# Fitting a minibinder to a bacterial DUF4375 protein

The surface this binder covers, on a bacterial DUF4375 domain-containing protein, is a stretch of helices and loops where aromatic and aliphatic side chains lie among charged ones. The binder is a 94-residue minibinder with three helices.

Target sequence: MAETGRLSPKTVVVLRLIADGQGYGQIVDGHPSITYLDIFAAAREALELNEAPSDYQQRLVAIKAEFPMAYEPWSAEDDEHLQAMHAAEDSMAEMVETFQRQPSAIRSRLSKLGLS

Starting binder: SDEDEFLKEAKKSIKLLKHILSELKKILKDSKNKEAKKAVKELEKLIKKMVKVAKKVEKEMELTGKDMTKLDKLSKKAKNKVLEIFELIEKMNQ

Modelled complex:
Amino acid sequence: MAETGRLSPKTVVVLRLIADGQGYGQIVDGHPSITYLDIFAAAREALELNEAPSDYQQRLVAIKAEFPMAYEPWSAEDDEHLQAMHAAEDSMAEMVETFQRQPSAIRSRLSKLGLS
Amino acid sequence: SDEDEFLKEAKKSIKLLKHILSELKKILKDSKNKEAKKAVKELEKLIKKMVKVAKKVEKEMELTGKDMTKLDKLSKKAKNKVLEIFELIEKMNQ
Repeated sequence: MAETGRLSPKTVVVLRLIADGQGYGQIVDGHPSITYLDIFAAAREALELNEAPSDYQQRLVAIKAEFPMAYEPWSAEDDEHLQAMHAAEDSMAEMVETFQRQPSAIRSRLSKLGLS
Repeated sequence: SDEDEFLKEAKKSIKLLKHILSELKKILKDSKNKEAKKAVKELEKLIKKMVKVAKKVEKEMELTGKDMTKLDKLSKKAKNKVLEIFELIEKMNQ
């Protein structure tokens, strides 16, 4: 769920009711102070928090600054190189330097190739 | 990992959008507003495309920049469609 510190108090109440499994009609029927418009406003606030501007783009830029090949497709040549390094028992640090990708991406690729 | 975090956040967004879609379908079930019903169908298609990308990423165990861009674009389109539908429903009640 999005961060509650940016949400109005009524939005927090509505989102808790939704998380408890209530539908919009149930919320309105059971809470005289809450209208469909309040629920729509709560949904807007929740959607805006999940789509904070440029958050994913800034994450990608930051990650690529440290790991330039992050989120680039693995080539067959790189897969062969990774397999050779694994067979040679090269360290994760050496693999990171070679492929310029996060350790998690290298571990994930080794798993996909059946080597871990 | 950063890859797992992106996919988890995308799945949370998909879950929120699916919930909203389900509730909008209930609100509009007996409505005569063709524009709102069409927008709901369009929202559903966008969500299905998001799900397809997320499943592809899980199956291939590989998240690419193209996948991230596609999910971001689809998410923004789906959000805008939700807001459009909310406005249409609000006009119906004025």

Each variant is made from the best design so far, called the template. Every structure and every change in binding here comes from computation, not measurement.

## Glu3Ser, Phe6His and Lys79Arg

Are these substitutions predicted to weaken or strengthen the binder's grip?

Result: Neither, the predicted grip is essentially unchanged, and the template stays.

In helix 1, Ser3 gives up the glutamate's contact with target Tyr71, while His6 reaches that ring and still touches target Tyr56. In helix 3, Arg79 meets target Glu51 as lysine does, preserving the charge.

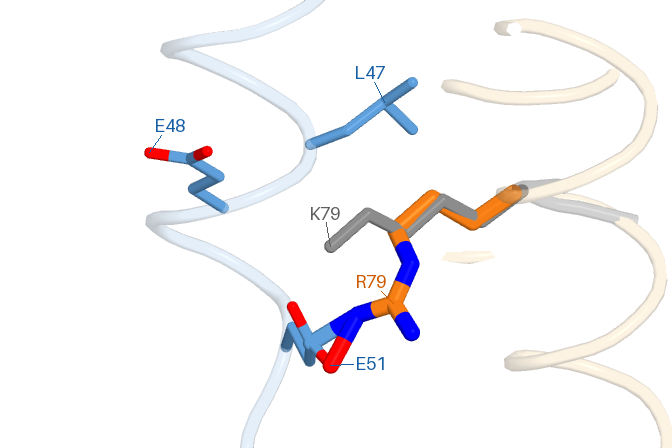
Lys79Arg near target Leu47, Glu48 and Glu51, with the old side chain gray, the new one orange and target residues blue. Only one of the repeated predictions is pictured each time, with dashes for its possible hydrogen bonds; a bond that most other predictions lack is treated as absent in the text.

## Ile27Met

Does Ile27Met make this a better predicted binder?

Result: No, it's about the same, so isoleucine stays.

Either side chain rests against target Tyr36 and Phe40 from helix 1, suggesting that this aromatic patch accepts more than one hydrophobic shape.

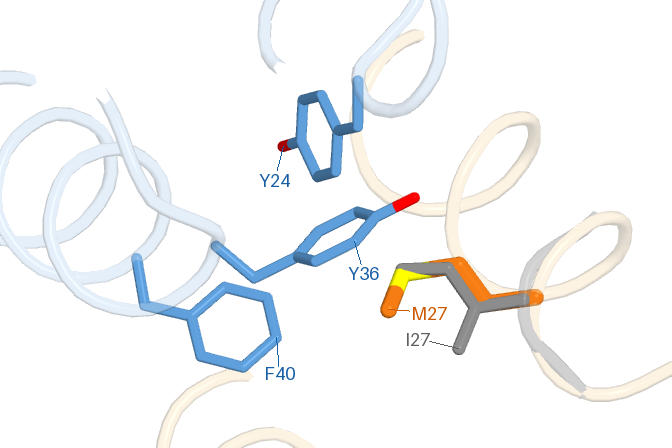
Ile27Met beside target Tyr24, Tyr36 and Phe40.

## Thr64Phe

Is it true that Thr64Phe would leave binding unaffected?

Result: No, predicted binding drops sharply.

Thr64, in the binder loop before helix 3, lies against target Pro73. The variant cannot be placed reliably on the target. A bulky ring may crowd this loop, though no contacts confirm that.

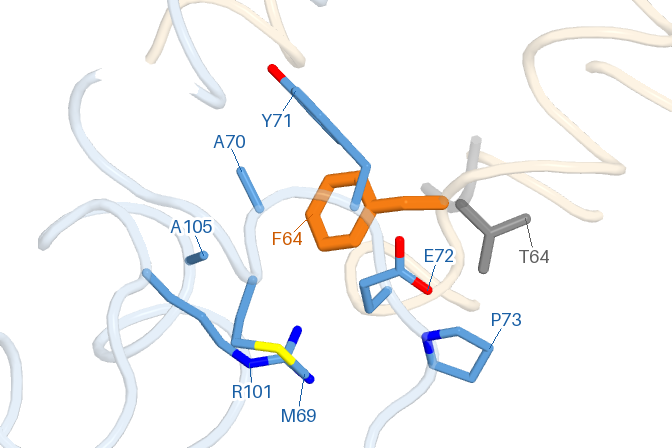
Thr64Phe laid onto the template's pose, near target Tyr71, Glu72 and Pro73.

## Asp2Phe

With Asp2Phe, does the binder become less sticky toward the target?

Result: No, it is predicted to be stickier, and this becomes the template.

At the start of helix 1, aspartate touches only target Ile63. Phenylalanine also reaches target Tyr56, Arg59 and Tyr71, and the gain probably comes from covering their rings and hydrocarbon stretches. Elsewhere, binder Glu3 and Asp72 gain hydrogen bonds to target Tyr71 and Tyr56 respectively, while binder Glu9 loses its salt bridge to target Arg59.

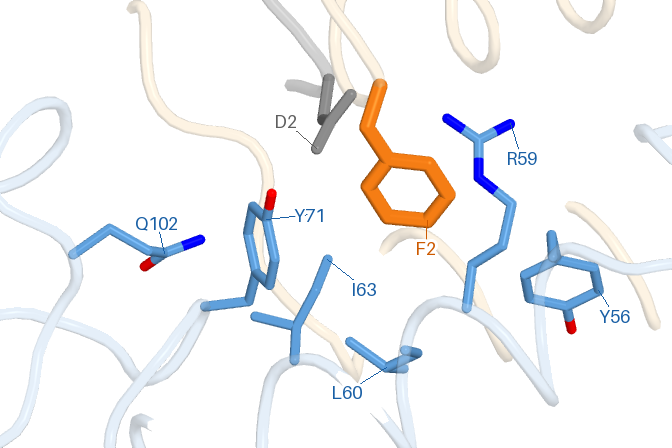
Asp2Phe among target Tyr56, Arg59, Ile63 and Tyr71.

## Glu3Arg, Phe86Lys and Glu90Ile

Is this trio bad news for binding?

Result: Yes, the prediction is very bad news.

In the template, Glu3 bonds to target Tyr71, while in helix 3 Phe86 covers target Phe40 and Ala43, and Glu90 touches target Leu37. The variant has no dependable bound structure. Putting lysine's charge on a hydrophobic patch is one plausible cause.

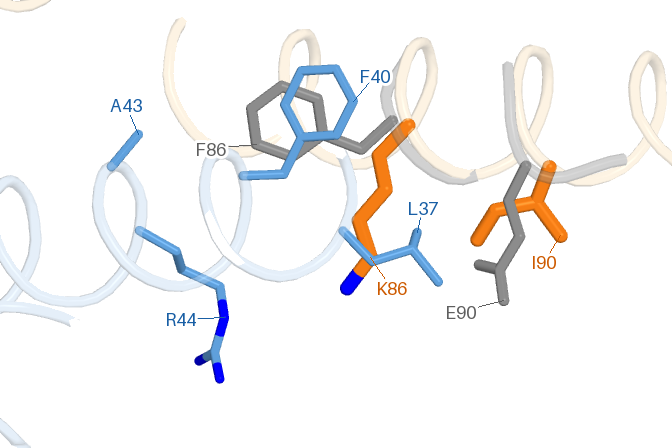
Phe86Lys and Glu90Ile with target Leu37, Phe40, Ala43 and Arg44.

## Phe2Tyr, Glu62Leu and Glu90Asp

Imagine the template with only these changes. How would its affinity compare?

Result: Its predicted affinity is far lower.

The substitutions add a hydroxyl to binder Phe2, remove the loop charge that pairs with target Arg109, and shorten the side chain touching target Leu37. The variant's placement is too uncertain for contacts to show which matters.

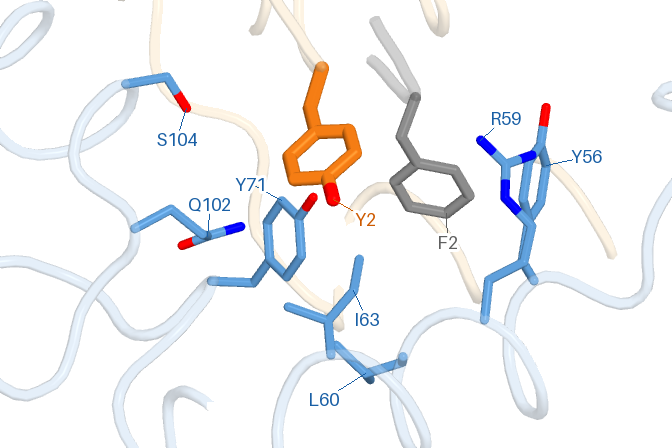
Phe2Tyr among target Tyr56, Arg59, Ile63 and Tyr71.

## Glu9His, Gly65Glu and Asp72Leu

Does this combination weaken or strengthen the grip?

Result: It greatly strengthens the predicted grip, and all three substitutions enter the template.

At the start of helix 3, Glu65 keeps glycine's backbone hydrogen bond to target Tyr71, leans on target Leu60 and forms a salt bridge with target Lys64, despite the like charge of target Glu72 nearby. Binder Leu72 loses aspartate's hydrogen bond to target Tyr56 but offers the ring a nonpolar neighbor.

Binder position 9 trades contact with target Pro53 for a light brush against Asn50 and Glu51. The helix 3 changes look the likelier contributors, but neither is tested alone.

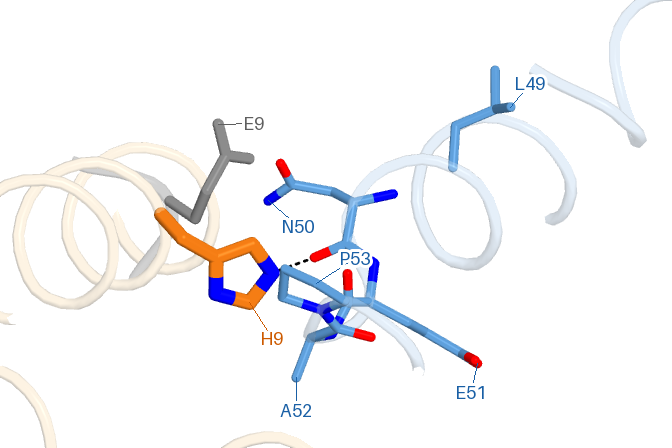
Glu9His beside target Asn50, Glu51, Ala52 and Pro53.

## Glu3Arg, Ile27Val and Leu63Ile

Do these substitutions make a better binder?

Result: No, the prediction is for a far worse one.

Binder Arg3 loses the glutamate's hydrogen bond to target Tyr71, and Val27 falls short of target Phe40. Binder position 63 only grazes Tyr71 either way, though its neighbor Glu62 loses a hydrogen bond to the backbone of target Trp74. This variant alone cannot apportion the blame.

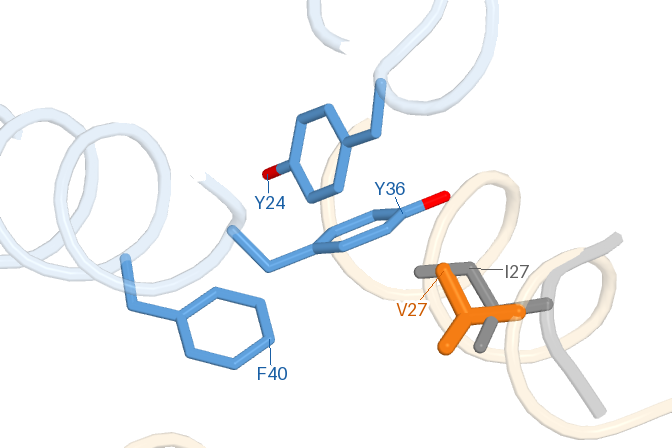
Ile27Val near target Tyr24, Tyr36 and Phe40.

## Phe86Met

Is it true that Phe86Met would leave binding unaffected?

Result: No, binding is expected to drop.

Methionine still touches target Phe40 and Arg44 but misses Ala43. Although binder Leu24 now reaches Phe40 too, a flexible chain seems to cover this helix face less well than a broad, rigid ring.

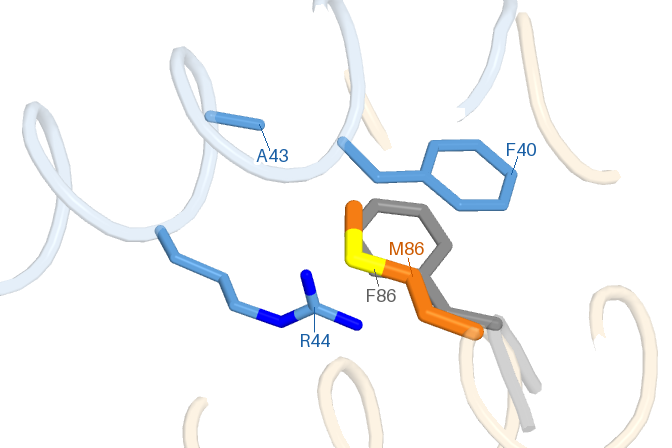
Phe86Met against target Phe40, Ala43 and Arg44.

## Met61Asp, Glu62Tyr and Glu65Asn

With this variant, does the binder become less sticky?

Result: Yes, it is modelled as less sticky.

In the binder's loop, Asp61 largely abandons methionine's contacts with target Ser108 and Lys112. Tyr62 finds hydrogen bonds to target Arg101 and the Glu72 backbone but forfeits the salt bridge to Arg109. Binder Asn65 retains the backbone bond to target Tyr71 while losing Leu60 and Lys64. The lost charge pairs and packing may outweigh the new contacts.

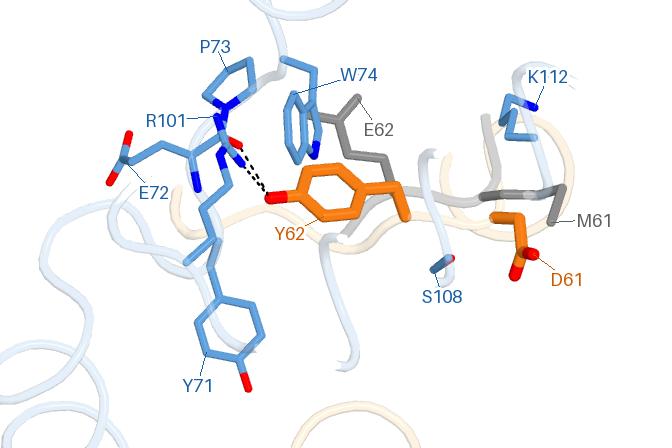
Glu62Tyr and Met61Asp with target Glu72, Trp74, Arg101 and Lys112.

## Lys12Ser, His19Asn and Glu87Asp

Are these changes bad news for binding?

Result: No, they are good news for predicted binding, and the variant becomes the template.

In helix 1, Ser12 hydrogen-bonds to target Asn50, which lysine only skims, while Asn19 loosens histidine's contact with target Tyr24. In helix 3, Asp87 forms a salt bridge with target Arg44, whereas glutamate has no steady partner. Shorter side chains at 12 and 87 may position their polar groups better, though their effects cannot be separated.

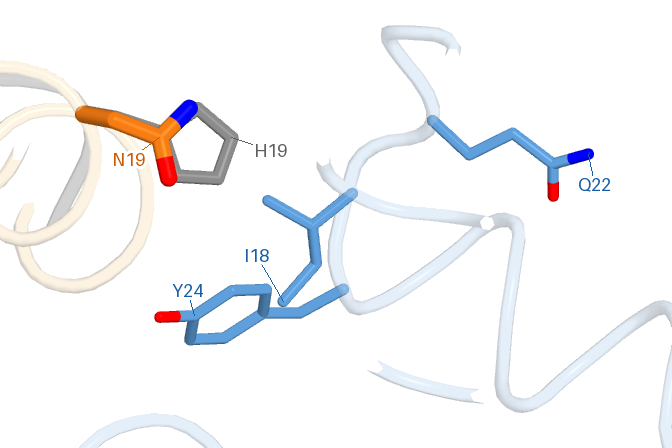
His19Asn near target Ile18, Gln22 and Tyr24.

## Leu16Val

Imagine a binder differing from the template only by Leu16Val. How would its affinity compare?

Result: Its computed affinity is comparable, and leucine stays.

Midway along helix 1, valine keeps target Ala46 and Leu47 but loses Asn50. Salt bridges to target Arg44 disappear, while hydrogen bonds form to the target backbone at Asn50 and Glu51. These changes may roughly cancel.

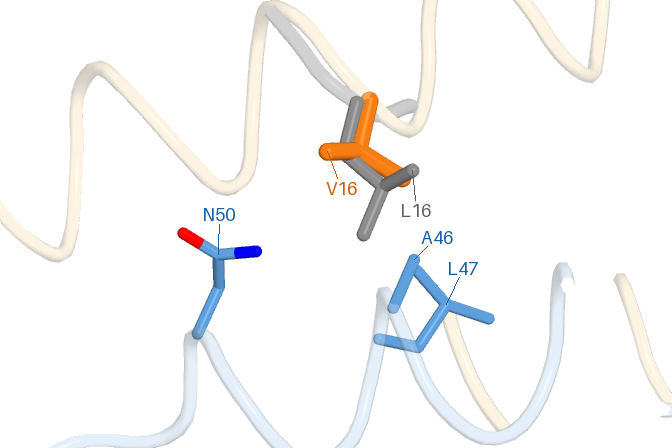
Leu16Val facing target Ala46, Leu47 and Asn50.

## Ile27Val

Does Ile27Val by itself weaken or strengthen the grip?

Result: Neither, the modelled grip is essentially unchanged, and the template stands.

Valine keeps target Tyr36 and loses Phe40 at no apparent cost. The earlier drop with Glu3Arg and Leu63Ile therefore probably reflects those substitutions or the combination, although the template has since changed.

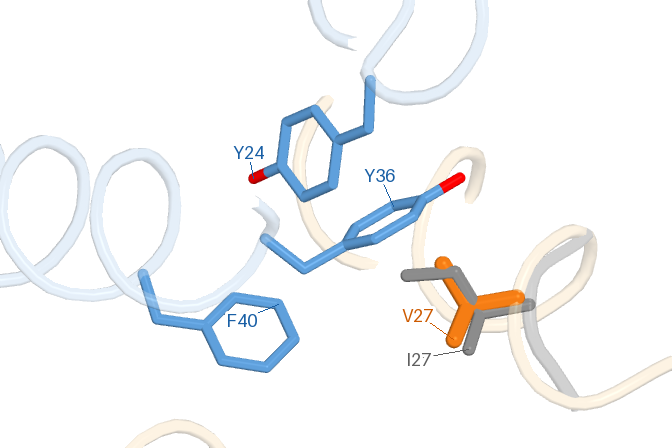
Ile27Val beside target Tyr24, Tyr36 and Phe40.

## Phe2Glu

Does Phe2Glu make this a better binder?

Result: No, it is predicted to make a worse one.

Glutamate forms a salt bridge with target Arg59 and still touches Ile63, but surrenders the ring's contacts with Tyr56, Leu60 and Tyr71. Binder Glu3 also loses its hydrogen bond to Tyr71. A charge pair apparently cannot replace broad nonpolar packing here.

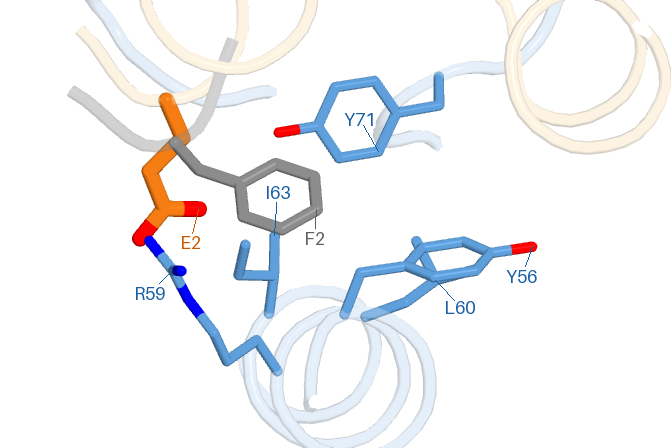
Phe2Glu among target Tyr56, Arg59, Leu60, Ile63 and Tyr71.

## Phe2Asp, Lys79Met and Phe86Ala

Is it true that this trio would leave binding unaffected?

Result: No, computed binding falls steeply.

Of the rings' former partners, binder Asp2 keeps only target Ile63, and binder Ala86 only target Phe40. Met79 exchanges lysine's salt bridge to target Glu51 for contact with Ala43 and Arg44, and the binder shifts position. Losing both rings is a likely cause, since replacing either alone also lowers predicted binding.

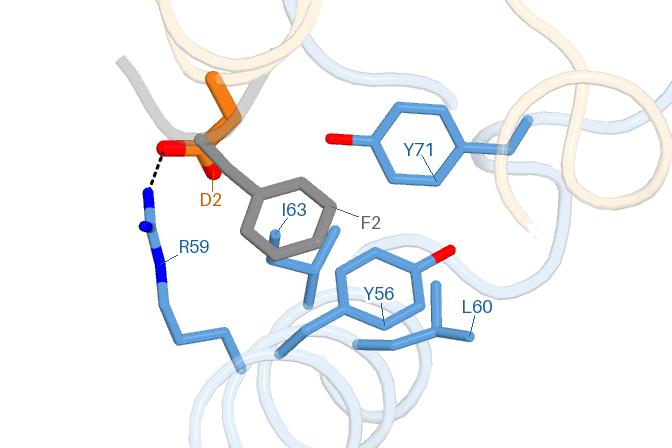
Phe2Asp with target Tyr56, Arg59, Leu60, Ile63 and Tyr71.

## His9Ile, Ser13Asn and Glu23Ile

With these helix 1 substitutions, does the binder become less sticky?

Result: Yes, it is predicted to be much less sticky.

Binder Ile9 cannot make histidine's hydrogen bonds to the backbone of target Asn50 and Ala52. Binder Ile23 likewise loses glutamate's bond to the backbone of target Tyr24, though it reaches Tyr36, Ile39 and Phe40. Asn13, like serine, bonds to target Asn50. Leaving backbone groups without partners, perhaps especially at Tyr24, could contribute, but no substitution is isolated.

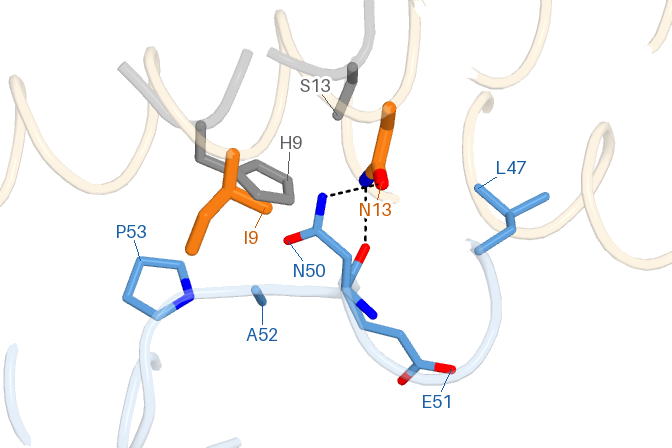
His9Ile and Ser13Asn near target Leu47, Asn50, Glu51 and Ala52.

## His9Asn

Is His9Asn bad news for binding?

Result: No, the prediction is neither good nor bad, so histidine stays.

Asparagine merely brushes target Asn50 and Pro53, without histidine's hydrogen bonds. Those bonds seem dispensable, possibly because binder Ser13 picks up one to the Asn50 backbone.

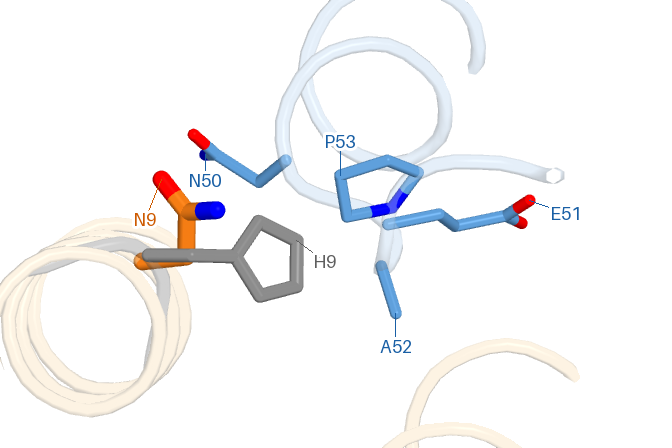
His9Asn beside target Asn50, Glu51, Ala52 and Pro53.

## Glu60Arg, Glu65His and Glu90Asp

Imagine changing only these three glutamates. How would affinity compare?

Result: Predicted affinity is lower than the template's.

At the end of helix 2, Arg60 gains a hydrogen bond from its backbone to target Lys112. Binder His65 bonds to target Glu72 but loses Leu60 and the Lys64 salt bridge. Binder Asp90 keeps target Leu37 but loses Phe40 and the Arg44 salt bridge. The broken charge pairs offer a plausible explanation.

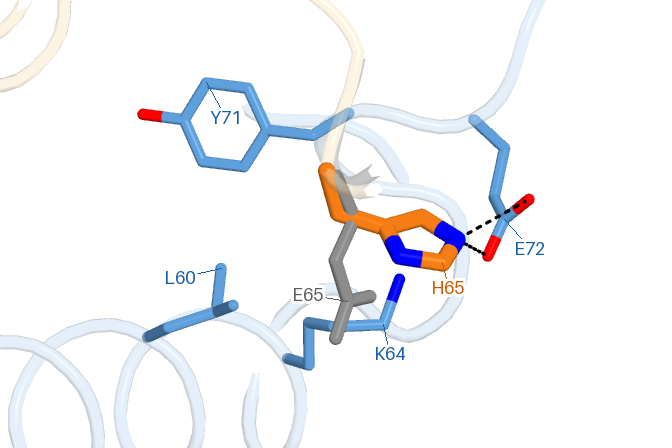
Glu65His with target Leu60, Lys64, Tyr71 and Glu72.

## The final design

The best design carries Asp2Phe, Glu9His, Lys12Ser, His19Asn, Gly65Glu, Asp72Leu and Glu87Asp. It is predicted to bind far better than the start, with a confidently modelled interface.

Final binder: SFEDEFLKHAKSSIKLLKNILSELKKILKDSKNKEAKKAVKELEKLIKKMVKVAKKVEKEMELTEKDMTKLLKLSKKAKNKVLEIFDLIEKMNQ

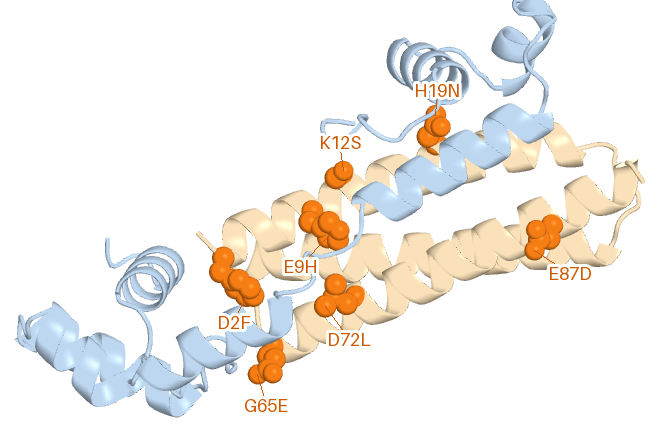
The final complex, with the target pale blue, the binder pale orange and side chains that differ from the start as orange spheres.

## What this target wants

The predictions most clearly favor two aromatic anchors on the binder: Phe2 against target Tyr56, Arg59, Leu60, Ile63 and Tyr71, and Phe86 against target Phe40, Ala43 and Arg44. Other hydrophobic positions are more forgiving, with leucine or valine accepted at binder position 16, and isoleucine, methionine or valine at 27.

They also favor acidic side chains facing the target's positive charges: binder Glu62 with target Arg109, Glu65 with target Lys64, and Asp87 and Glu90 with target Arg44. That evidence comes from combined substitutions, and the Arg44 bridges sometimes vanish without penalty. Support is similarly indirect for a nonpolar Leu72 on target Tyr56, and for hydrogen bonds from binder Glu3, Ser12 and Glu23.

The predictions argue against acids at binder position 2, against replacing the ring at 86, and against a bulky ring in place of Thr64.